Interviewer: The target is a bacterial methylmalonyl-CoA epimerase: MIKKINHVGVAVKDLDKAVSLFENAFGAKVIFRKVFEDQKLESAMVSMGENRFELSQTIDPDGVMGKFIENRGEGIHHVSLQVEDMEKAIAHFENQGLKVVGKGTVGSGGNKICFLHPKDIFGVLIEIIEPAKG

The starting nanobody, numbered sequentially along its chain, is: QVQLQESGGGLVQAGGSLRLSCTYSGQGFSTSDMGWFRQAPGKERETVATISWTGRSTQYADAVKGRFTISRDNAKDTVYLEMNSLKPEDTAVYYCASNYFRLPDGIFDNWGQGTQVTVSS

Designer: Every structure here is computed, and every binding outcome is inferred from those structures, not measured.

Interviewer: What verdict would you give S52K, in the binder's CDR2?

Designer: Favourable; predicted binding goes up, making this the best design so far. Lysine gives up serine's hydrogen bond to target D62 but still rests against it, while binder T31 settles against target E70 and N71. A positive charge near D62 may help, though no salt bridge appears.

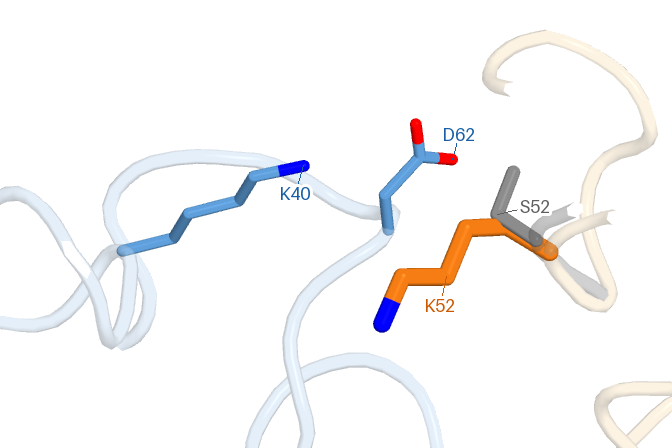
S52K beside target K40 and D62, with the old side chain gray, the new one orange and target residues blue. These views use one predicted model apiece and draw its polar contacts as dashes; the text counts only contacts that most of the models share.

Interviewer: Building on that, is D33E+S57V a gain, a loss or neutral?

Designer: A predicted loss. In CDR1, D33 forms a salt bridge with target K67, whereas the longer glutamate finds no stable partner. In CDR2, valine leans on target D62, which serine only grazes. The broken bridge is the likelier cause, but the swaps come together.

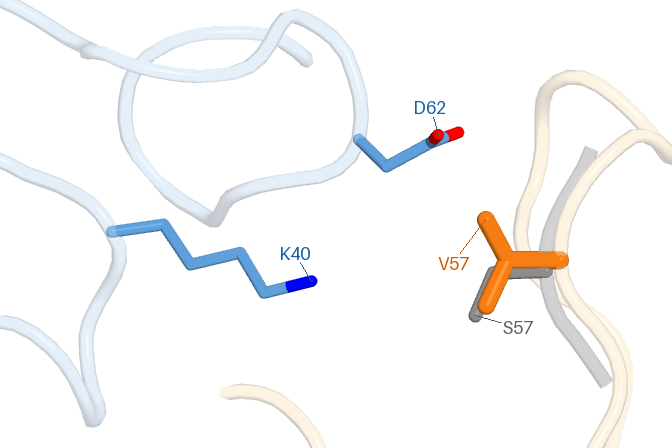
S57V near target K40 and D62.

Interviewer: True or false: W53D would boost affinity.

Designer: False; predicted affinity falls sharply. This CDR2 tryptophan covers target P61, D62, G66, K67 and E70. The candidate cannot be placed reliably, so I can only infer that a small acid covers too little and is repelled by the target's nearby acids.

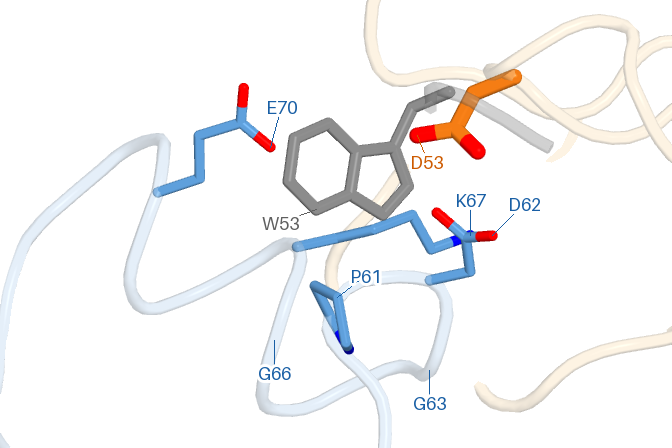
W53D with target P61, D62, G66, K67 and E70.

Interviewer: What is your verdict on D33M?

Designer: Unfavourable; modelled binding goes down, and the binder's placement becomes uncertain. Methionine has no charge to pair with target K67, which plausibly explains the drop.

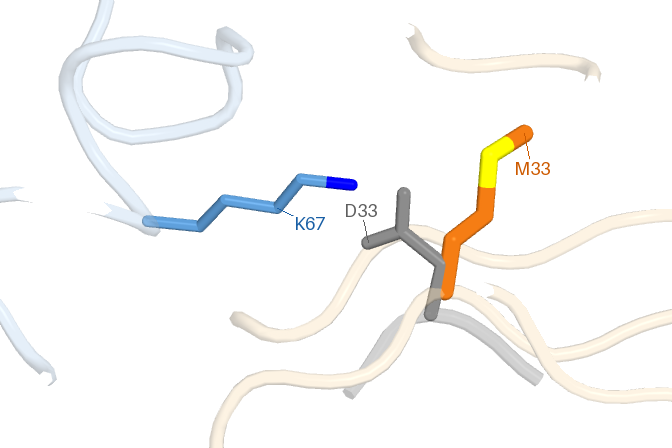
D33M beside target K67.

Interviewer: How would you label S57H?

Designer: Neutral in the prediction, so S57 stays. Histidine reaches target D62 and hydrogen-bonds to it, but binder R56 loses a salt bridge to target D60. The two changes may cancel.

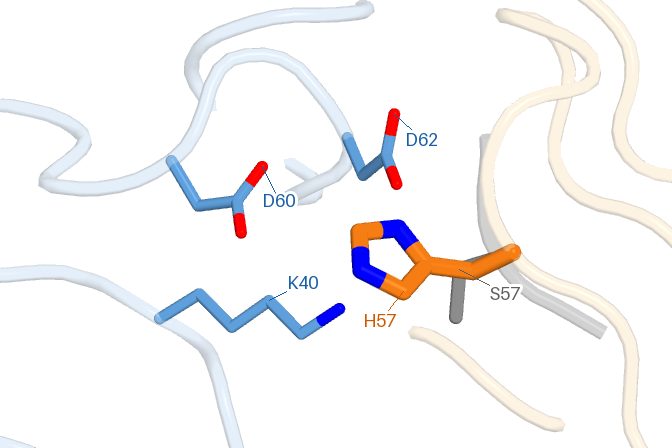
S57H with target K40, D60 and D62.

Interviewer: True or false: F101M, in CDR3, would raise affinity.

Designer: False; computed affinity goes down. The phenyl ring lies against target K67, F68, N71 and R72, while flexible methionine only brushes K67, R72 and P118. Binder R56 and R102 each lose a polar contact too. This patch seems to suit a broad, rigid side chain.

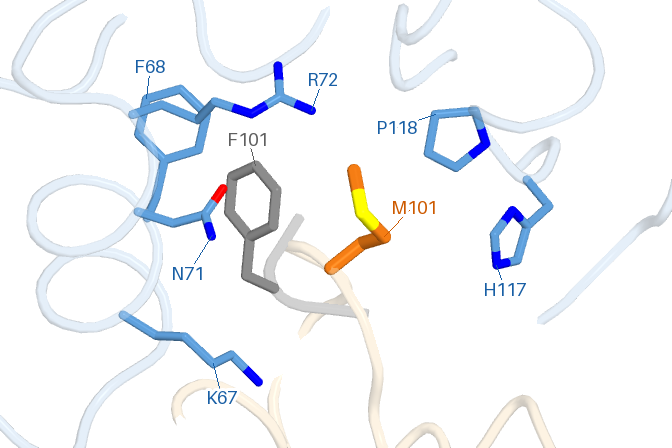
F101M among target K67, F68, N71, R72 and P118.

Interviewer: What verdict does T31I+R102M get?

Designer: Favourable; predicted binding rises, and both swaps join K52 in the best design so far. In CDR3, methionine gives up arginine's hydrogen bonds to the backbone of target H77 and G123, but its own backbone still bonds to H77. It also removes a positive charge beside target R72 and extends the nonpolar contact from F68 to P118 and L125. In CDR1, isoleucine touches target N71 but loses threonine's hydrogen bond there and its contact with E70. Less repulsion and better packing could explain the gain, though neither swap can be credited alone.

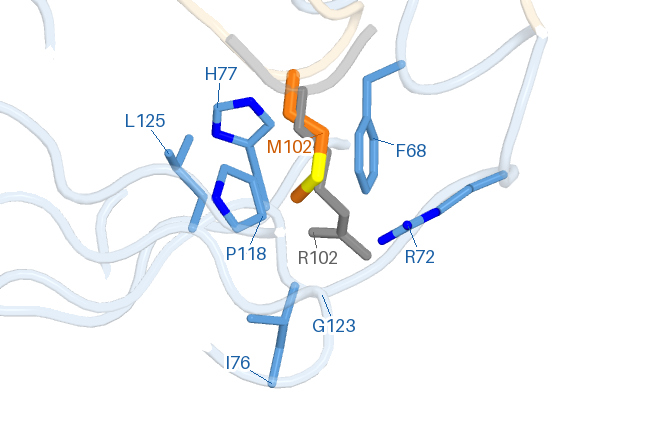
R102M among target F68, R72, H77, P118, G123 and L125.

Interviewer: Gain, loss or neutral for D33W+L103V?

Designer: A large predicted loss, with no dependable bound arrangement. Tryptophan cannot replace the salt bridge to target K67, and valine shortens the CDR3 side chain that meets target V101. Their effects cannot be separated.

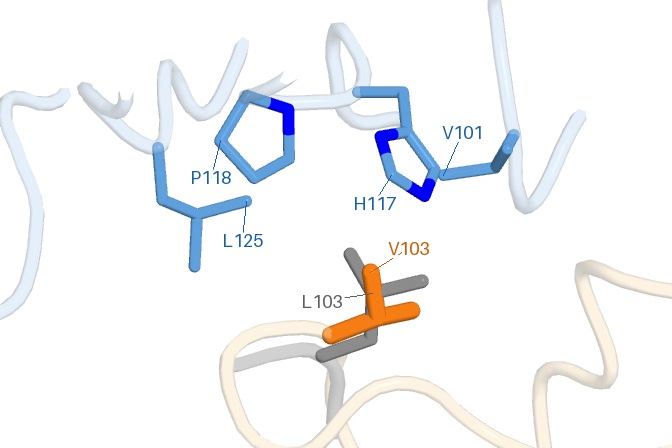
L103V near target V101, H117, P118 and L125.

Interviewer: True or false: D33E+D109N would strengthen binding.

Designer: False; expected affinity drops steeply, despite some new contacts elsewhere. In CDR3, N109 preserves aspartate's hydrogen bonds to target K99 and H117, while binder E33 hardly engages target K67. That suggests length matters as well as charge at 33, although removing the charge at 109 may also cost something.

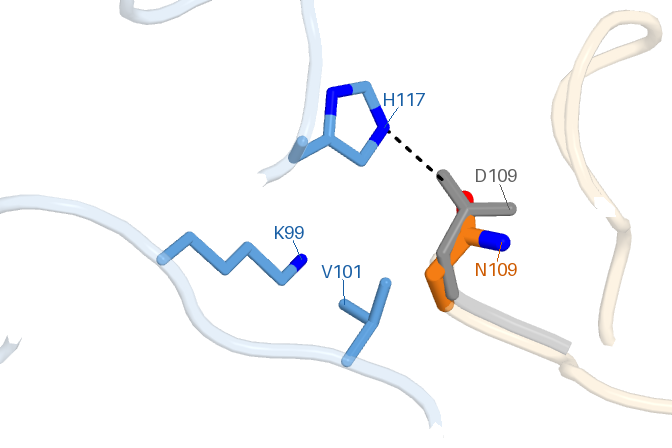
D109N with target K99, V101 and H117.

Interviewer: How do you judge D33Y?

Designer: Strongly unfavourable for predicted binding. Tyrosine lies against target K67 but forms no salt bridge. Binder W53 also loses its hold on target D62, and binder D105 its bond to target Q39, so the bulky ring may disturb the surrounding fit.

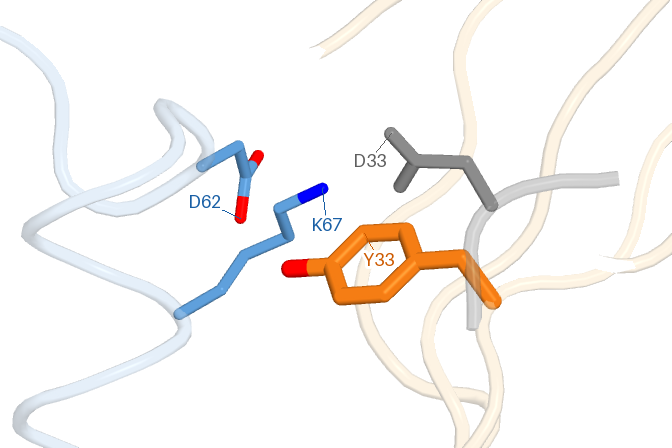
D33Y beside target D62 and K67.

Interviewer: Which label fits T54P+P104L?

Designer: Loss, as modelled. In CDR3, leucine meets target F115 just as proline does. In CDR2, the new proline loses threonine's contact with target D62, and neighbouring W53 lets go of D62 too. Proline may distort that loop more than new hydrogen bonds elsewhere can offset, but either swap could be responsible.

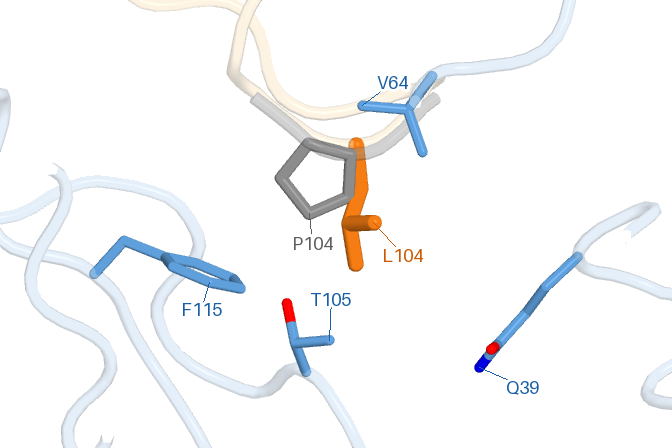
P104L with target Q39, V64, T105 and F115.

Interviewer: True or false: I31Y would boost affinity.

Designer: True, predicted affinity goes up, and Y31 enters the best design so far. Isoleucine reaches only target N71, whereas tyrosine spans K67, E70 and N71 along a helix. Its ring probably makes use of the carbon-rich stems of those polar side chains. Binder D105 also gains contact with target G63.

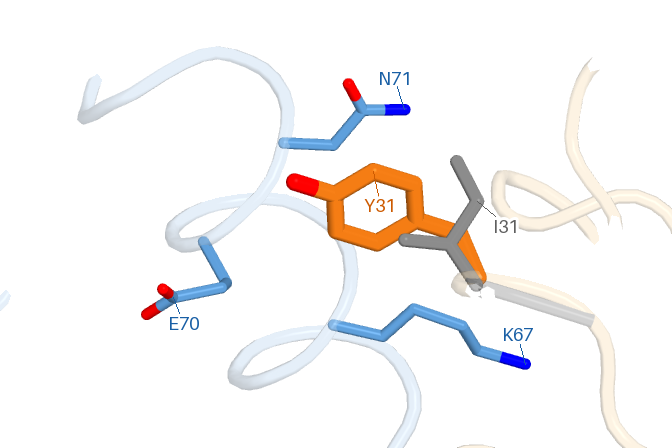
I31Y beside target K67, E70 and N71.

Interviewer: What is the verdict on D105P, in CDR3?

Designer: Unfavourable; computed binding goes down. D105 hydrogen-bonds through its backbone to target Q39 and through its side chain to the backbone of target V64. Proline touches V64 but makes neither bond, perhaps because it lacks a backbone NH and constrains the loop.

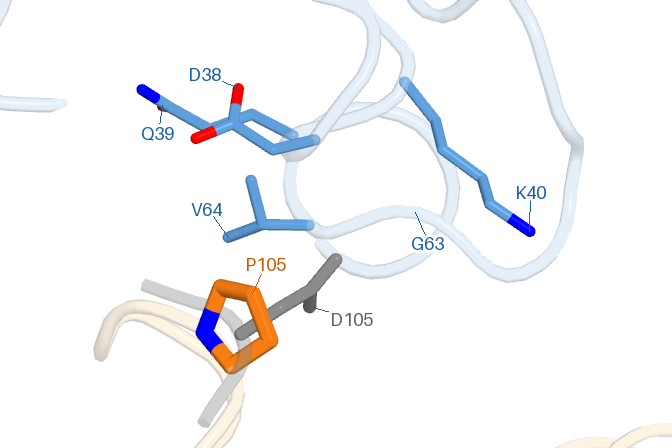
D105P near target Q39, G63 and V64.

Interviewer: Label Y31V+D105L as gain, loss or neutral.

Designer: A large loss in predicted binding. Valine shrinks the helix contact to target N71 alone. Leucine keeps the backbone bond to target Q39 and touches more of the surface, but loses the bond to V64, while binder W53 loses its bond to target D62. Both the missing ring and the new bulk could contribute.

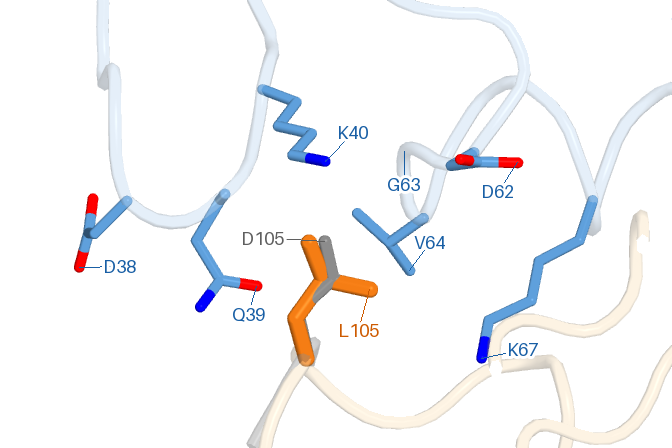
D105L among target Q39, K40, G63 and V64.

Interviewer: True or false: Y31F+F101Y would improve affinity.

Designer: False; modelled affinity stays about level, so neither swap is kept. Both rings retain their target neighbours, and Y101 adds a hydrogen bond to target R72. The rings appear to matter more than the hydroxyls, though opposing effects could be hidden.

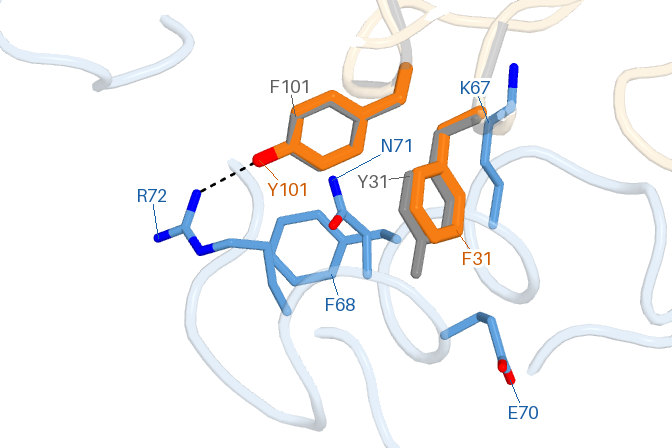
Y31F+F101Y with target K67, F68, E70, N71 and R72.

Interviewer: What verdict would you give F101L?

Designer: Very unfavourable; predicted binding falls a long way. Leucine still meets target K67, N71 and R72 but misses F68, as methionine does. Being hydrophobic is apparently insufficient, and ring-to-ring contact may be what counts.

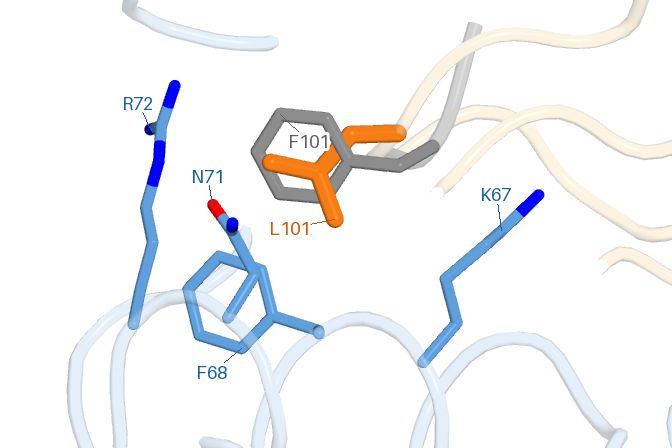
F101L among target K67, F68, N71 and R72.

Interviewer: How would you classify M102D?

Designer: A large predicted loss. Aspartate gains a salt bridge with target R72 but abandons P118 and L125. Binder F101 also parts from target F68, and binder N99 loses its hydrogen bond to target K67. One ion pair probably cannot repay placing a charge in this largely nonpolar site.

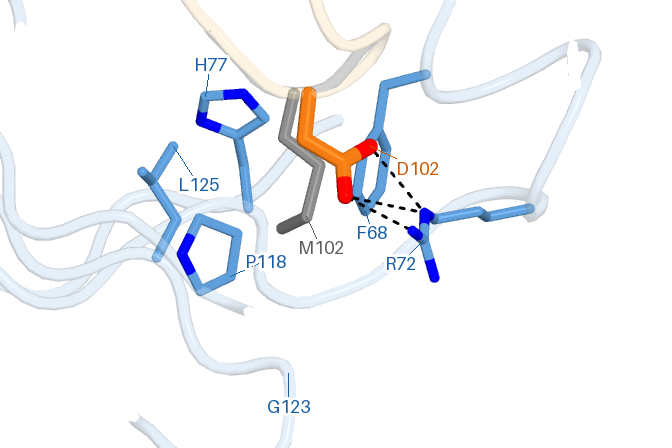
M102D with target F68, R72, H77, P118 and L125.

Interviewer: True or false: D105S would raise affinity.

Designer: False; expected affinity is roughly unchanged, and D105 stays. Serine drops the contacts with target G63 and V64 but keeps the backbone bond to Q39. Set beside the proline candidate, this suggests the backbone matters more here than the charge.

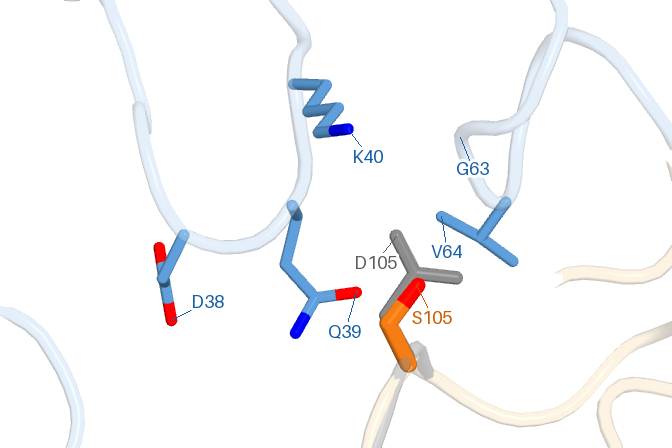
D105S near target Q39, G63 and V64.

Interviewer: Which design is best overall?

Designer: The one carrying T31Y+S52K+R102M, predicted to bind far better than the start, with a confidently modelled interface: QVQLQESGGGLVQAGGSLRLSCTYSGQGFSYSDMGWFRQAPGKERETVATIKWTGRSTQYADAVKGRFTISRDNAKDTVYLEMNSLKPEDTAVYYCASNYFMLPDGIFDNWGQGTQVTVSS

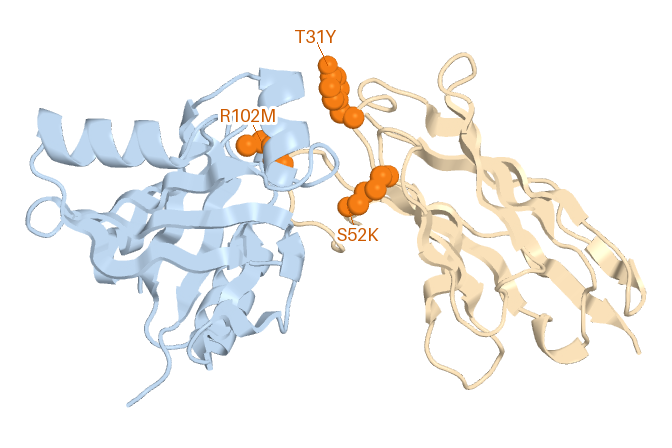
The final complex, with the target pale blue, the binder pale orange and side chains that differ from the start as orange spheres.

Interviewer: What does this target want from a binder?

Designer: The predictions favour a short acid, D33, paired with target K67, and aromatic rings at binder positions 31, 53 and 101 around the same helical stretch, with 101 reaching target F68. At 102 they favour an uncharged, nonpolar side chain against target F68, P118 and L125, although methionine's gain comes with a second swap. Lysine at 52 is preferred to serine beside target D62, and 105 accepts aspartate or serine with its backbone bond to target Q39 intact.

They argue against replacing D33, trading the rings for smaller or non-aromatic side chains, putting aspartate at 53 or 102, or putting proline at 105. An extra hydrogen bond or salt bridge does not reliably improve predicted binding, especially when existing contacts are given up for it.